Nanobody substitutions against an HhH-GPD family repair protein

A loop glycine, with no side chain to cover its backbone, was the most distinctive residue of this site, lying near a helix that mixed arginines with aliphatic side chains. The target was an HhH-GPD family base excision repair protein from Actinomycetes, possibly a single domain of it, and the binder was a 119-residue nanobody.

Target sequence: MLLALLRAGISGLTTQEEVHCRDNTYFIDIALPALKIAIEFDGRVKYGNTVEEVHDSVEAQQRRQRRLEVEGWLVIRIRWSDLRHMDEVVAQIRAAIRSRLGR

Starting nanobody: QVQLQESGGGLVQAGGSLRLSCAASERILSEYAIGWYRQAPGKEREFVATIFTNGAPYYADSVKGRFTISRDNAKNTVYLQMNSLKPEDTAVYYCAALEMDNDRLYYYWGQGTQVTVSS

Modelled complex:
Amino acid sequence: MLLALLRAGISGLTTQEEVHCRDNTYFIDIALPALKIAIEFDGRVKYGNTVEEVHDSVEAQQRRQRRLEVEGWLVIRIRWSDLRHMDEVVAQIRAAIRSRLGR
Amino acid sequence: QVQLQESGGGLVQAGGSLRLSCAASERILSEYAIGWYRQAPGKEREFVATIFTNGAPYYADSVKGRFTISRDNAKNTVYLQMNSLKPEDTAVYYCAALEMDNDRLYYYWGQGTQVTVSS
Repeated sequence: MLLALLRAGISGLTTQEEVHCRDNTYFIDIALPALKIAIEFDGRVKYGNTVEEVHDSVEAQQRRQRRLEVEGWLVIRIRWSDLRHMDEVVAQIRAAIRSRLGR
Repeated sequence: QVQLQESGGGLVQAGGSLRLSCAASERILSEYAIGWYRQAPGKEREFVATIFTNGAPYYADSVKGRFTISRDNAKNTVYLQMNSLKPEDTAVYYCAALEMDNDRLYYYWGQGTQVTVSS
């Protein structure tokens, strides 16, 4: 993932970017800190997970995203299945960059 | 290309203040998102603050409330006002202009200015 973004001309990326929120500290998978863009992987739904485990994971992910958005982050969620179509992932990230730059 | 020059670094006691400047002579900086970064010895360069083209500022958590980024369009200059300085703020400070060109994100870096905060 990271190497593909670099090859696509998306520089200034960090991994495990630390963000302090009121209730917790979060570590963003891949970030563009100067543009406040967070790139989050959402692919941990395992075959055979219980409904309660899946439900709690969804609620935790929604809470995490809301906390990051309150701090001003633009959150992009990427599923593991999306990595088979990296051109689309790159296009989504480029659109977010252009949105932040105003162009 | 955008060519940037930082100034205003120096030695200051903890609790003190400095104002850094980022200027360009041949480009209009108000057309760029301008970022400040810093790098301490033996550490990776880290984000400090950005001012977007619409004037909106954004700060890293470690400096929020102590640092203020601003823009003076008449002087074609971006400032970083650093208050309540700590020894942990000691680093070389860089400004950068961010540009999306041909679907590639470019960072145009300045040469850096040293900030040293003594205890």

Nothing was measured in a laboratory: all structures and outcomes were computed. Each round applied its substitutions to the running best, initially the starting nanobody. Residues were numbered sequentially along each chain, without an antibody numbering scheme.

1. According to the prediction, the D103W variant bound the target far worse than the running best. Asp103, in the binder's CDR3, had formed a salt bridge with target Arg98 and rested against Arg94, to which its backbone hydrogen-bonded. The variant could not be placed reliably, perhaps because a bulky, neutral ring had replaced the charge that complemented these arginines.

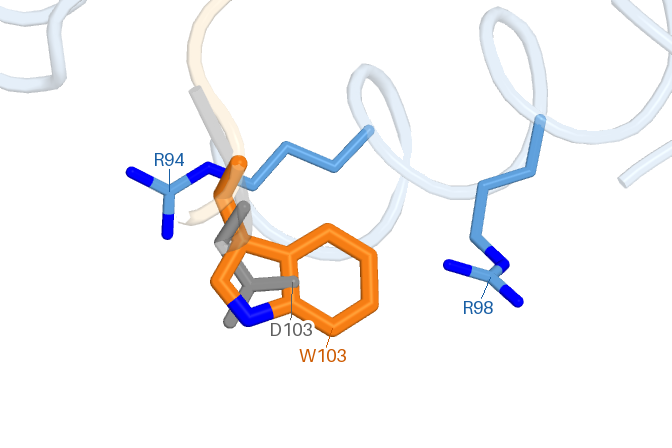
D103W beside target Arg94 and Arg98, with the old side chain gray, the new one orange and target residues blue. Dashes in these pictures mark polar contacts in a single prediction; the text counts only contacts that most of the models share.

2. Against the running best, Y106V was predicted to make the nanobody a better binder, and it was carried forward. Neither tyrosine nor valine at this CDR3 position kept up a contact with the target, so the contacts did not explain the gain.

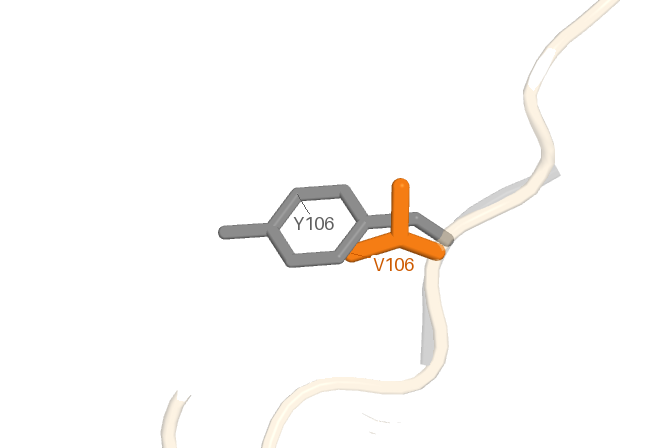
Y106V, with no target residue near enough to be drawn.

3. With L105V in the binder, predicted affinity fell sharply. Leu105 in CDR3 had hydrogen-bonded through its backbone to the backbone of target Gly9 and to Ser11, while lying against Ile97. The variant had no dependable binding mode. Valine, shorter and branched next to the backbone, may have both fallen short of Ile97 and strained those bonds.

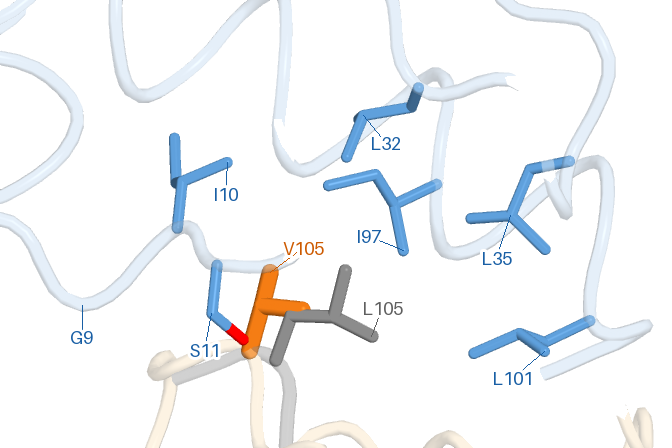
L105V among target Gly9, Ser11, Leu35 and Ile97.

4. The Y107N variant was computed to bind worse than the running best. Tyr107 in CDR3 had covered target Ser11 and Gly12 and hydrogen-bonded to the Ser11 backbone. Asparagine only grazed Ser11, suggesting that a small amide could not replace a broad ring against this loop.

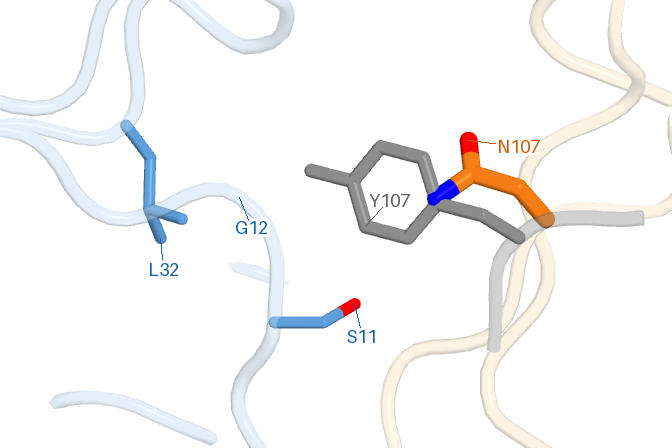
Y107N near target Ser11, Gly12 and Leu32.

5. Relative to the running best, M100F was predicted to leave a poorer binder. Methionine and phenylalanine at this CDR3 position both lay against target Arg94, Ile97 and Arg98, so no lost contact accounted for the decline. A flexible chain may simply have fitted the helix surface better than a rigid ring.

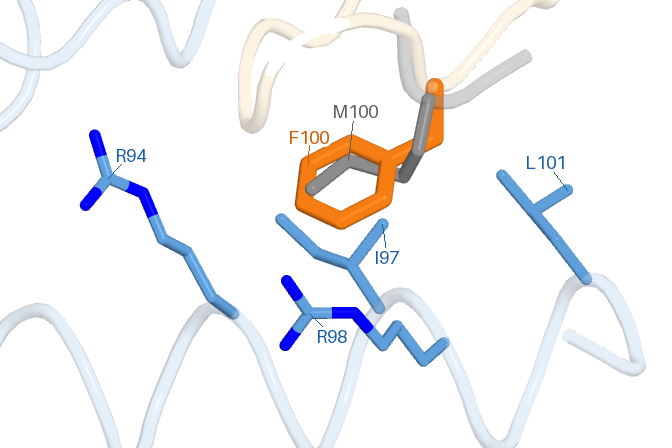
M100F against target Arg94, Ile97, Arg98 and Leu101.

6. When the binder carried T50V/Y58D, its modelled affinity dropped steeply. In CDR2, Thr50 had hydrogen-bonded to the backbone of target Ala34, and Tyr58 had leaned on Lys36. Valine lacked the hydroxyl and aspartate the ring, and the complex became uncertain. Neither substitution could be blamed alone.

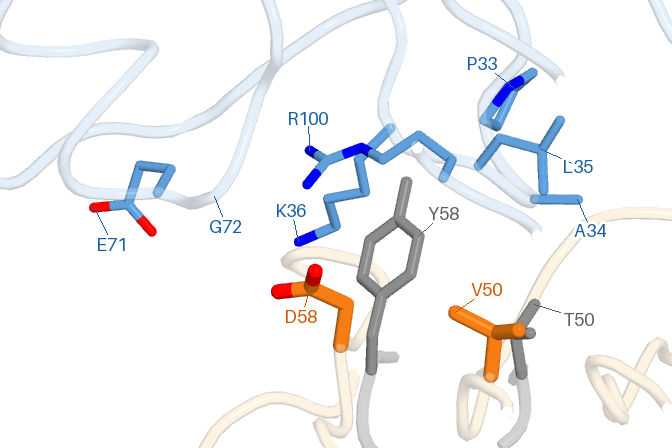
T50V/Y58D near target Pro33, Ala34, Lys36 and Glu71.

7. According to the prediction, the T53V/L105Q variant bound far worse than the running best. Thr53 in CDR2 had only brushed target Leu101, whereas Leu105 had engaged Gly9, Ser11 and Ile97. No reliable arrangement emerged. A polar amide beside Ile97 was a plausible cause, although the round did not isolate it.

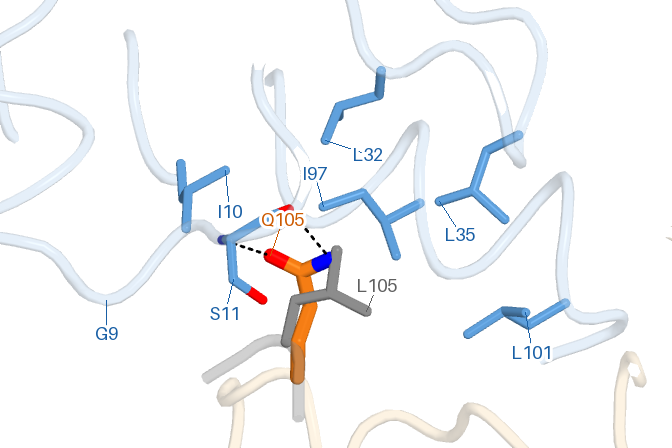
L105Q among target Gly9, Ser11, Leu35 and Ile97.

8. Against the running best, R104L was predicted to leave a much poorer binder. Arg104 in CDR3 had rested on target Gly9, while leucine made only glancing contact with Ala8 and Gly9. A branched hydrocarbon may have suited the exposed loop backbone poorly, but so small a contact change did not fully explain so large a loss.

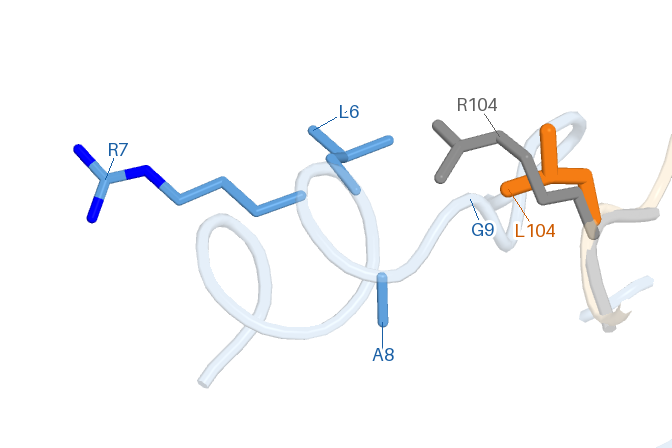
R104L beside target Leu6, Arg7, Ala8 and Gly9.

9. With L98K, the binder's expected affinity fell a long way. Leu98 in CDR3 had made a hydrophobic contact with target Leu35, and the lysine variant found no convincing position on the target. Burying a charge against a nonpolar side chain was the likely cost.

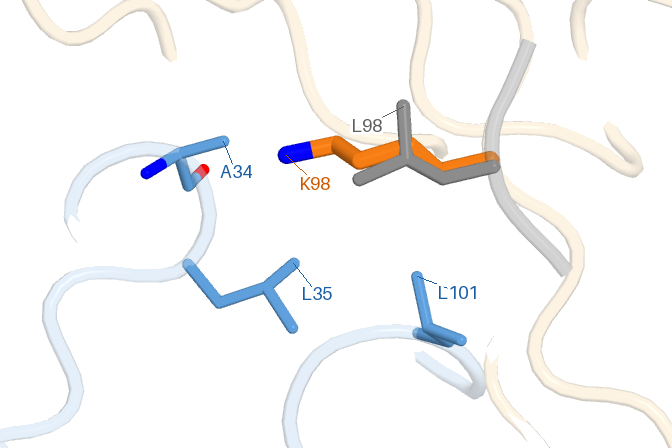
L98K laid onto the earlier design's pose, near target Ala34, Leu35 and Leu101.

10. The R104D variant was predicted to bind worse than the running best. Aspartate lay against target Gly9 as arginine had, leaving the decline unexplained by contacts. Reversing the charge cost less than introducing leucine, which suggested that positive charge was not all that mattered here.

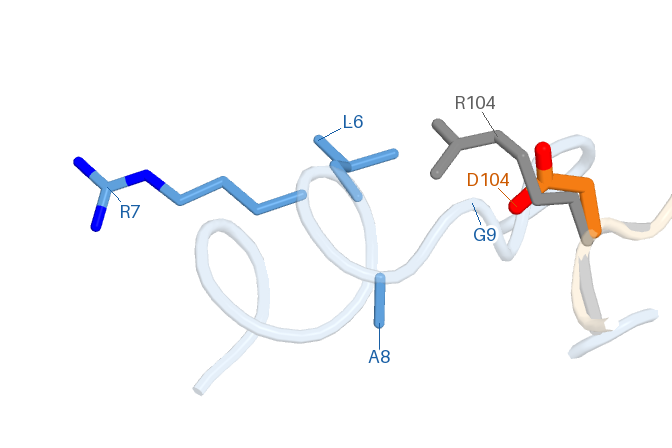
R104D beside target Leu6, Arg7, Ala8 and Gly9.

11. Compared with the running best, F52D/L98G was modelled as a far poorer binder. Phe52 in CDR2 and Leu98 in CDR3 had both pressed against target Leu35, and without them the binder's placement was uncertain. Stripping that leucine of hydrophobic partners probably did the damage, though the shares of the two substitutions were unknown.

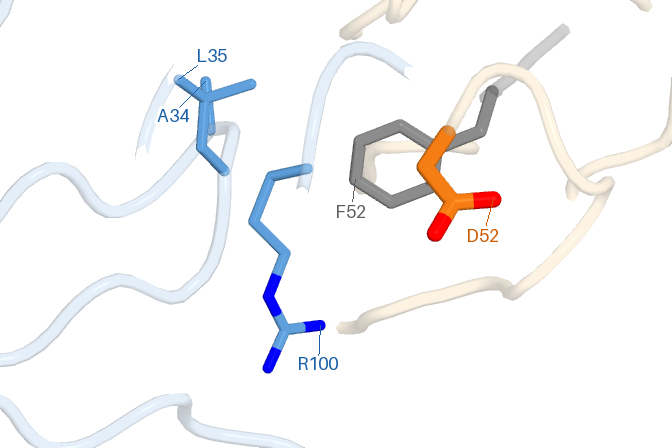
F52D near target Ala34, Leu35 and Arg100.

12. When the binder carried T53R/L98I, its predicted affinity rose, and both substitutions were kept. Thr53 had skimmed target Leu101, and arginine extended that light contact to Gly102 and Arg103. Ile98 exchanged leucine's packing against target Leu35 for faint contacts with Ala34 and Leu101. These shifts neither explained the gain clearly nor assigned it to either substitution.

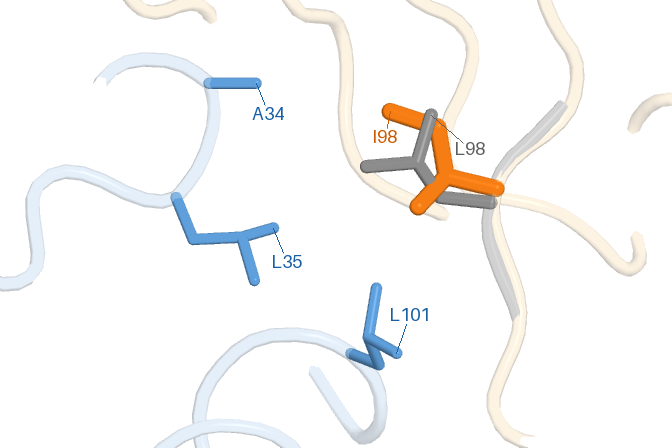
L98I near target Ala34, Leu35 and Leu101.

13. According to the prediction, the R104Q variant bound worse than the running best. Glutamine gained a hydrogen bond to the backbone of target Ala8 but gave up arginine's packing against Gly9. The new bond apparently did not repay the loss of arginine.

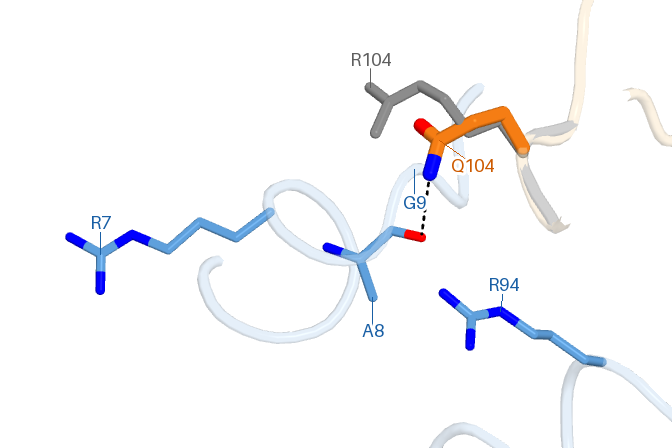
R104Q beside target Arg7, Ala8, Gly9 and Arg94.

14. Against the running best, Y58N was predicted to give a better binder, and it was retained. By then Tyr58 lay against target Leu35, Lys36 and Arg100 and hydrogen-bonded to Arg100 and Arg103. Asparagine kept the Lys36 contact and bonded to the backbone of Pro33 and Ala34. Elsewhere, binder Leu105 lost contact with target Leu32, and binder Tyr107 with target Gly12. A short amide holding fixed backbone groups may have been worth more than bonds to mobile arginines.

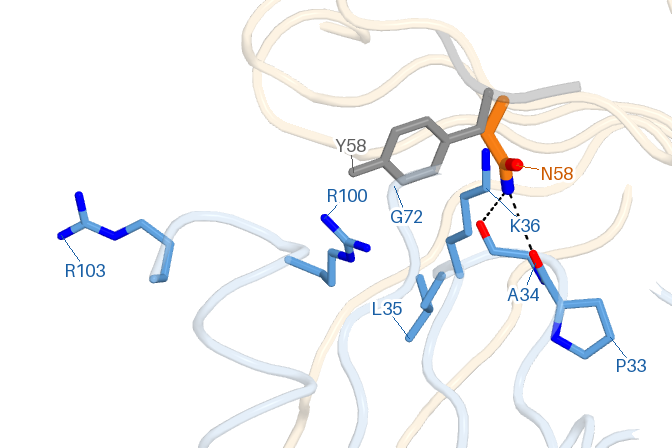
Y58N among target Pro33, Ala34, Lys36, Arg100 and Arg103.

15. With R53I/D103L, computed affinity fell sharply. Binder Arg53 had hydrogen-bonded to the backbone of target Gly102, despite the like charge of nearby target Arg103, and binder Asp103 had engaged Arg94 and Arg98. The variant had no trustworthy placement. Losing the salt bridge to Arg98 would fit round 1, but either hydrophobic replacement could have contributed.

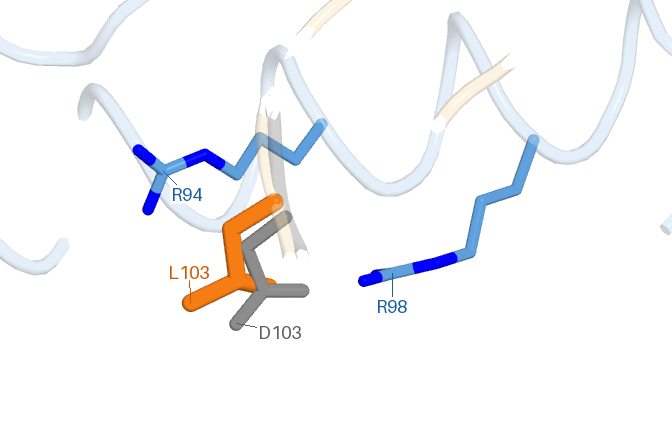
D103L beside target Arg94 and Arg98.

16. The R104G/L105M variant was predicted to bind worse than the running best. Gly104 only brushed target Ala8, Gly9 and Arg94. Met105 kept the Gly9 backbone bond and Ile97 contact and lay against Ile10 and Ser11, but lost the Ser11 bond and Leu35 contact. Backbone bonding to target Arg94 passed from binder Asp103 to Asp101 and Asn102, binder Asp61 left target His20, and binder Arg53 settled against target Gly102. The interface seemed to have shifted, with neither substitution separately accountable.

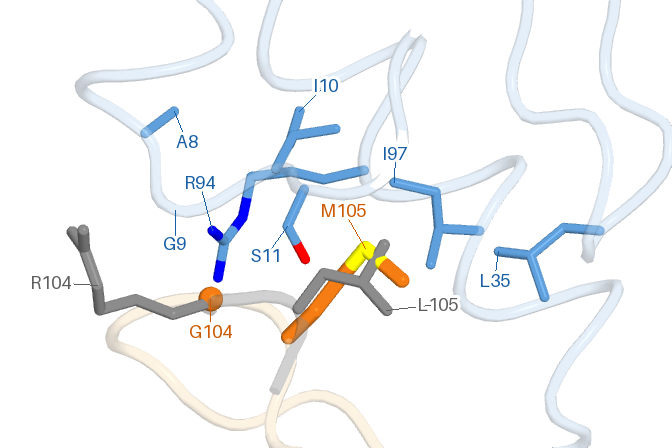
R104G/L105M among target Gly9, Ile10, Ser11, Arg94 and Ile97.

17. Relative to the running best, M100D was expected to leave a poorer binder. Met100 had stretched across target Arg94, Ile97, Arg98 and Leu101. Aspartate scarcely reached Arg98 and Leu101, and binder Arg104 no longer rested on target Gly9. Despite the surrounding arginines, the position appeared to need nonpolar reach more than negative charge.

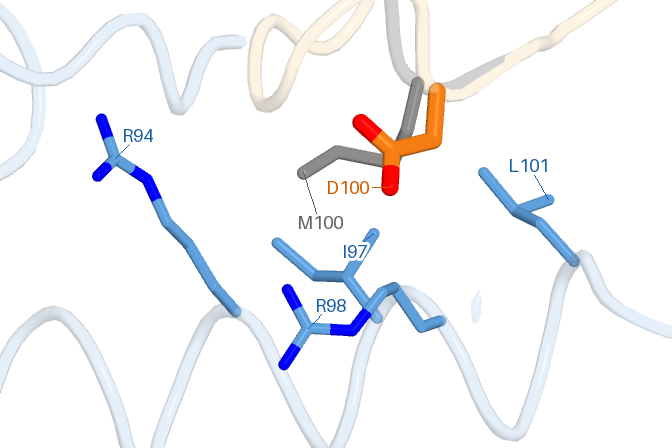
M100D against target Arg94, Ile97, Arg98 and Leu101.

18. When the binder carried F52L/R104P, its predicted affinity dropped steeply. Phe52 had contacted target Leu35 and Arg100, and Arg104 had contacted Gly9, but the variant gave no well-defined complex. Leucine offered less surface, and proline may have distorted the backbone next to binder Leu105. The round did not separate these effects.

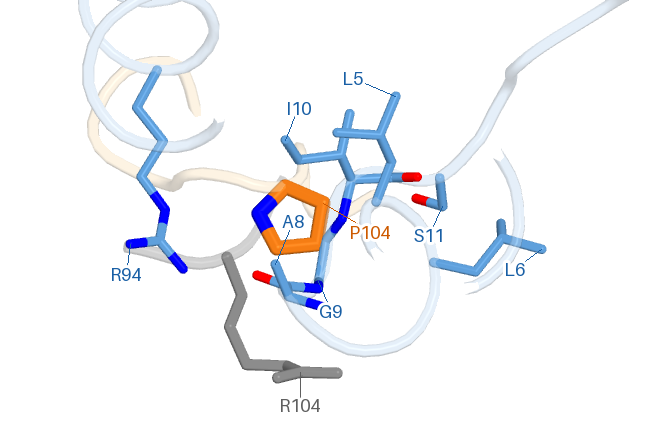
R104P laid onto the earlier design's pose, near target Ala8, Gly9, Ile10 and Arg94.

19. According to the prediction, the M100D/L105H variant bound far worse than the running best. Met100 had covered the target helix around Ile97, and Leu105 had joined Gly9 and Ser11 to Leu35 and Ile97. The variant could not be positioned with confidence. Since M100D alone had cost less, histidine probably added harm by bringing a polar ring into a hydrophobic space.

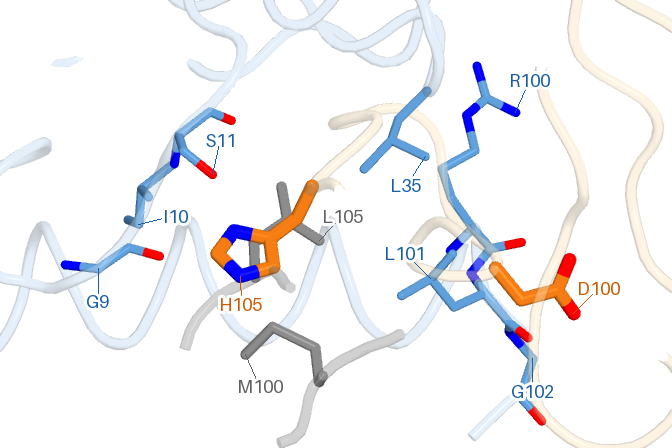
M100D/L105H laid onto the earlier design's pose, near target Gly9, Ser11, Leu35 and Leu101.

The overall best was the design from round 14, carrying T53R/Y58N/L98I/Y106V. It was predicted to bind far better than the start, and its interface was modelled with confidence.

Final nanobody: QVQLQESGGGLVQAGGSLRLSCAASERILSEYAIGWYRQAPGKEREFVATIFRNGAPNYADSVKGRFTISRDNAKNTVYLQMNSLKPEDTAVYYCAAIEMDNDRLVYYWGQGTQVTVSS

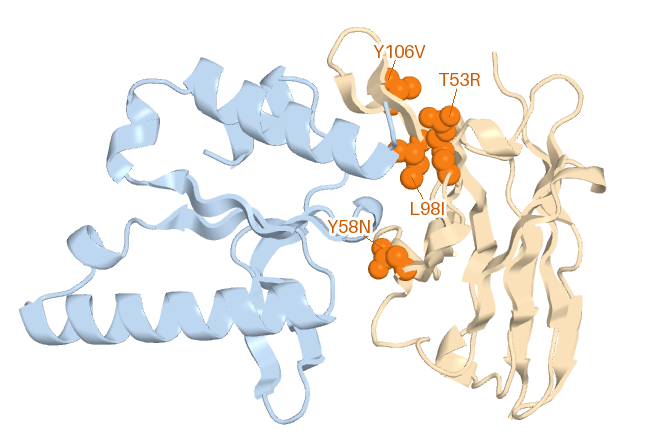
The whole final complex, with the target pale blue, the binder pale orange and side chains that differ from the start as orange spheres.

The predictions favored a CDR3 spanning the target's glycine loop and arginine-bearing helix. Leu105 was central, bonding through its backbone to target Gly9 and Ser11 while its side chain met Leu35 and Ile97. On the loop side, the binder did best with arginine at 104 and a tyrosine ring at 107. On the helix side, it did best with flexible, nonpolar Met100 and acidic Asp103 facing target Arg98. Valine was preferred to tyrosine at 106, without an evident contact.

Around target Pro33 to Lys36, the favored design offered hydrophobic Phe47 and Phe52, with short polar Thr50 and Asn58 bonding to the target backbone. Aliphatic Ile98 against target Leu101 and Arg53 bonding to target Gly102 were supported only as a pair, and framework contacts, including Phe47 and Asp61, went untested. The predictions argued against charge at binder positions 98 and 100, bulky rings at 100 and 103, a shorter or polar side chain at 105, and trading away Arg104 or Tyr107.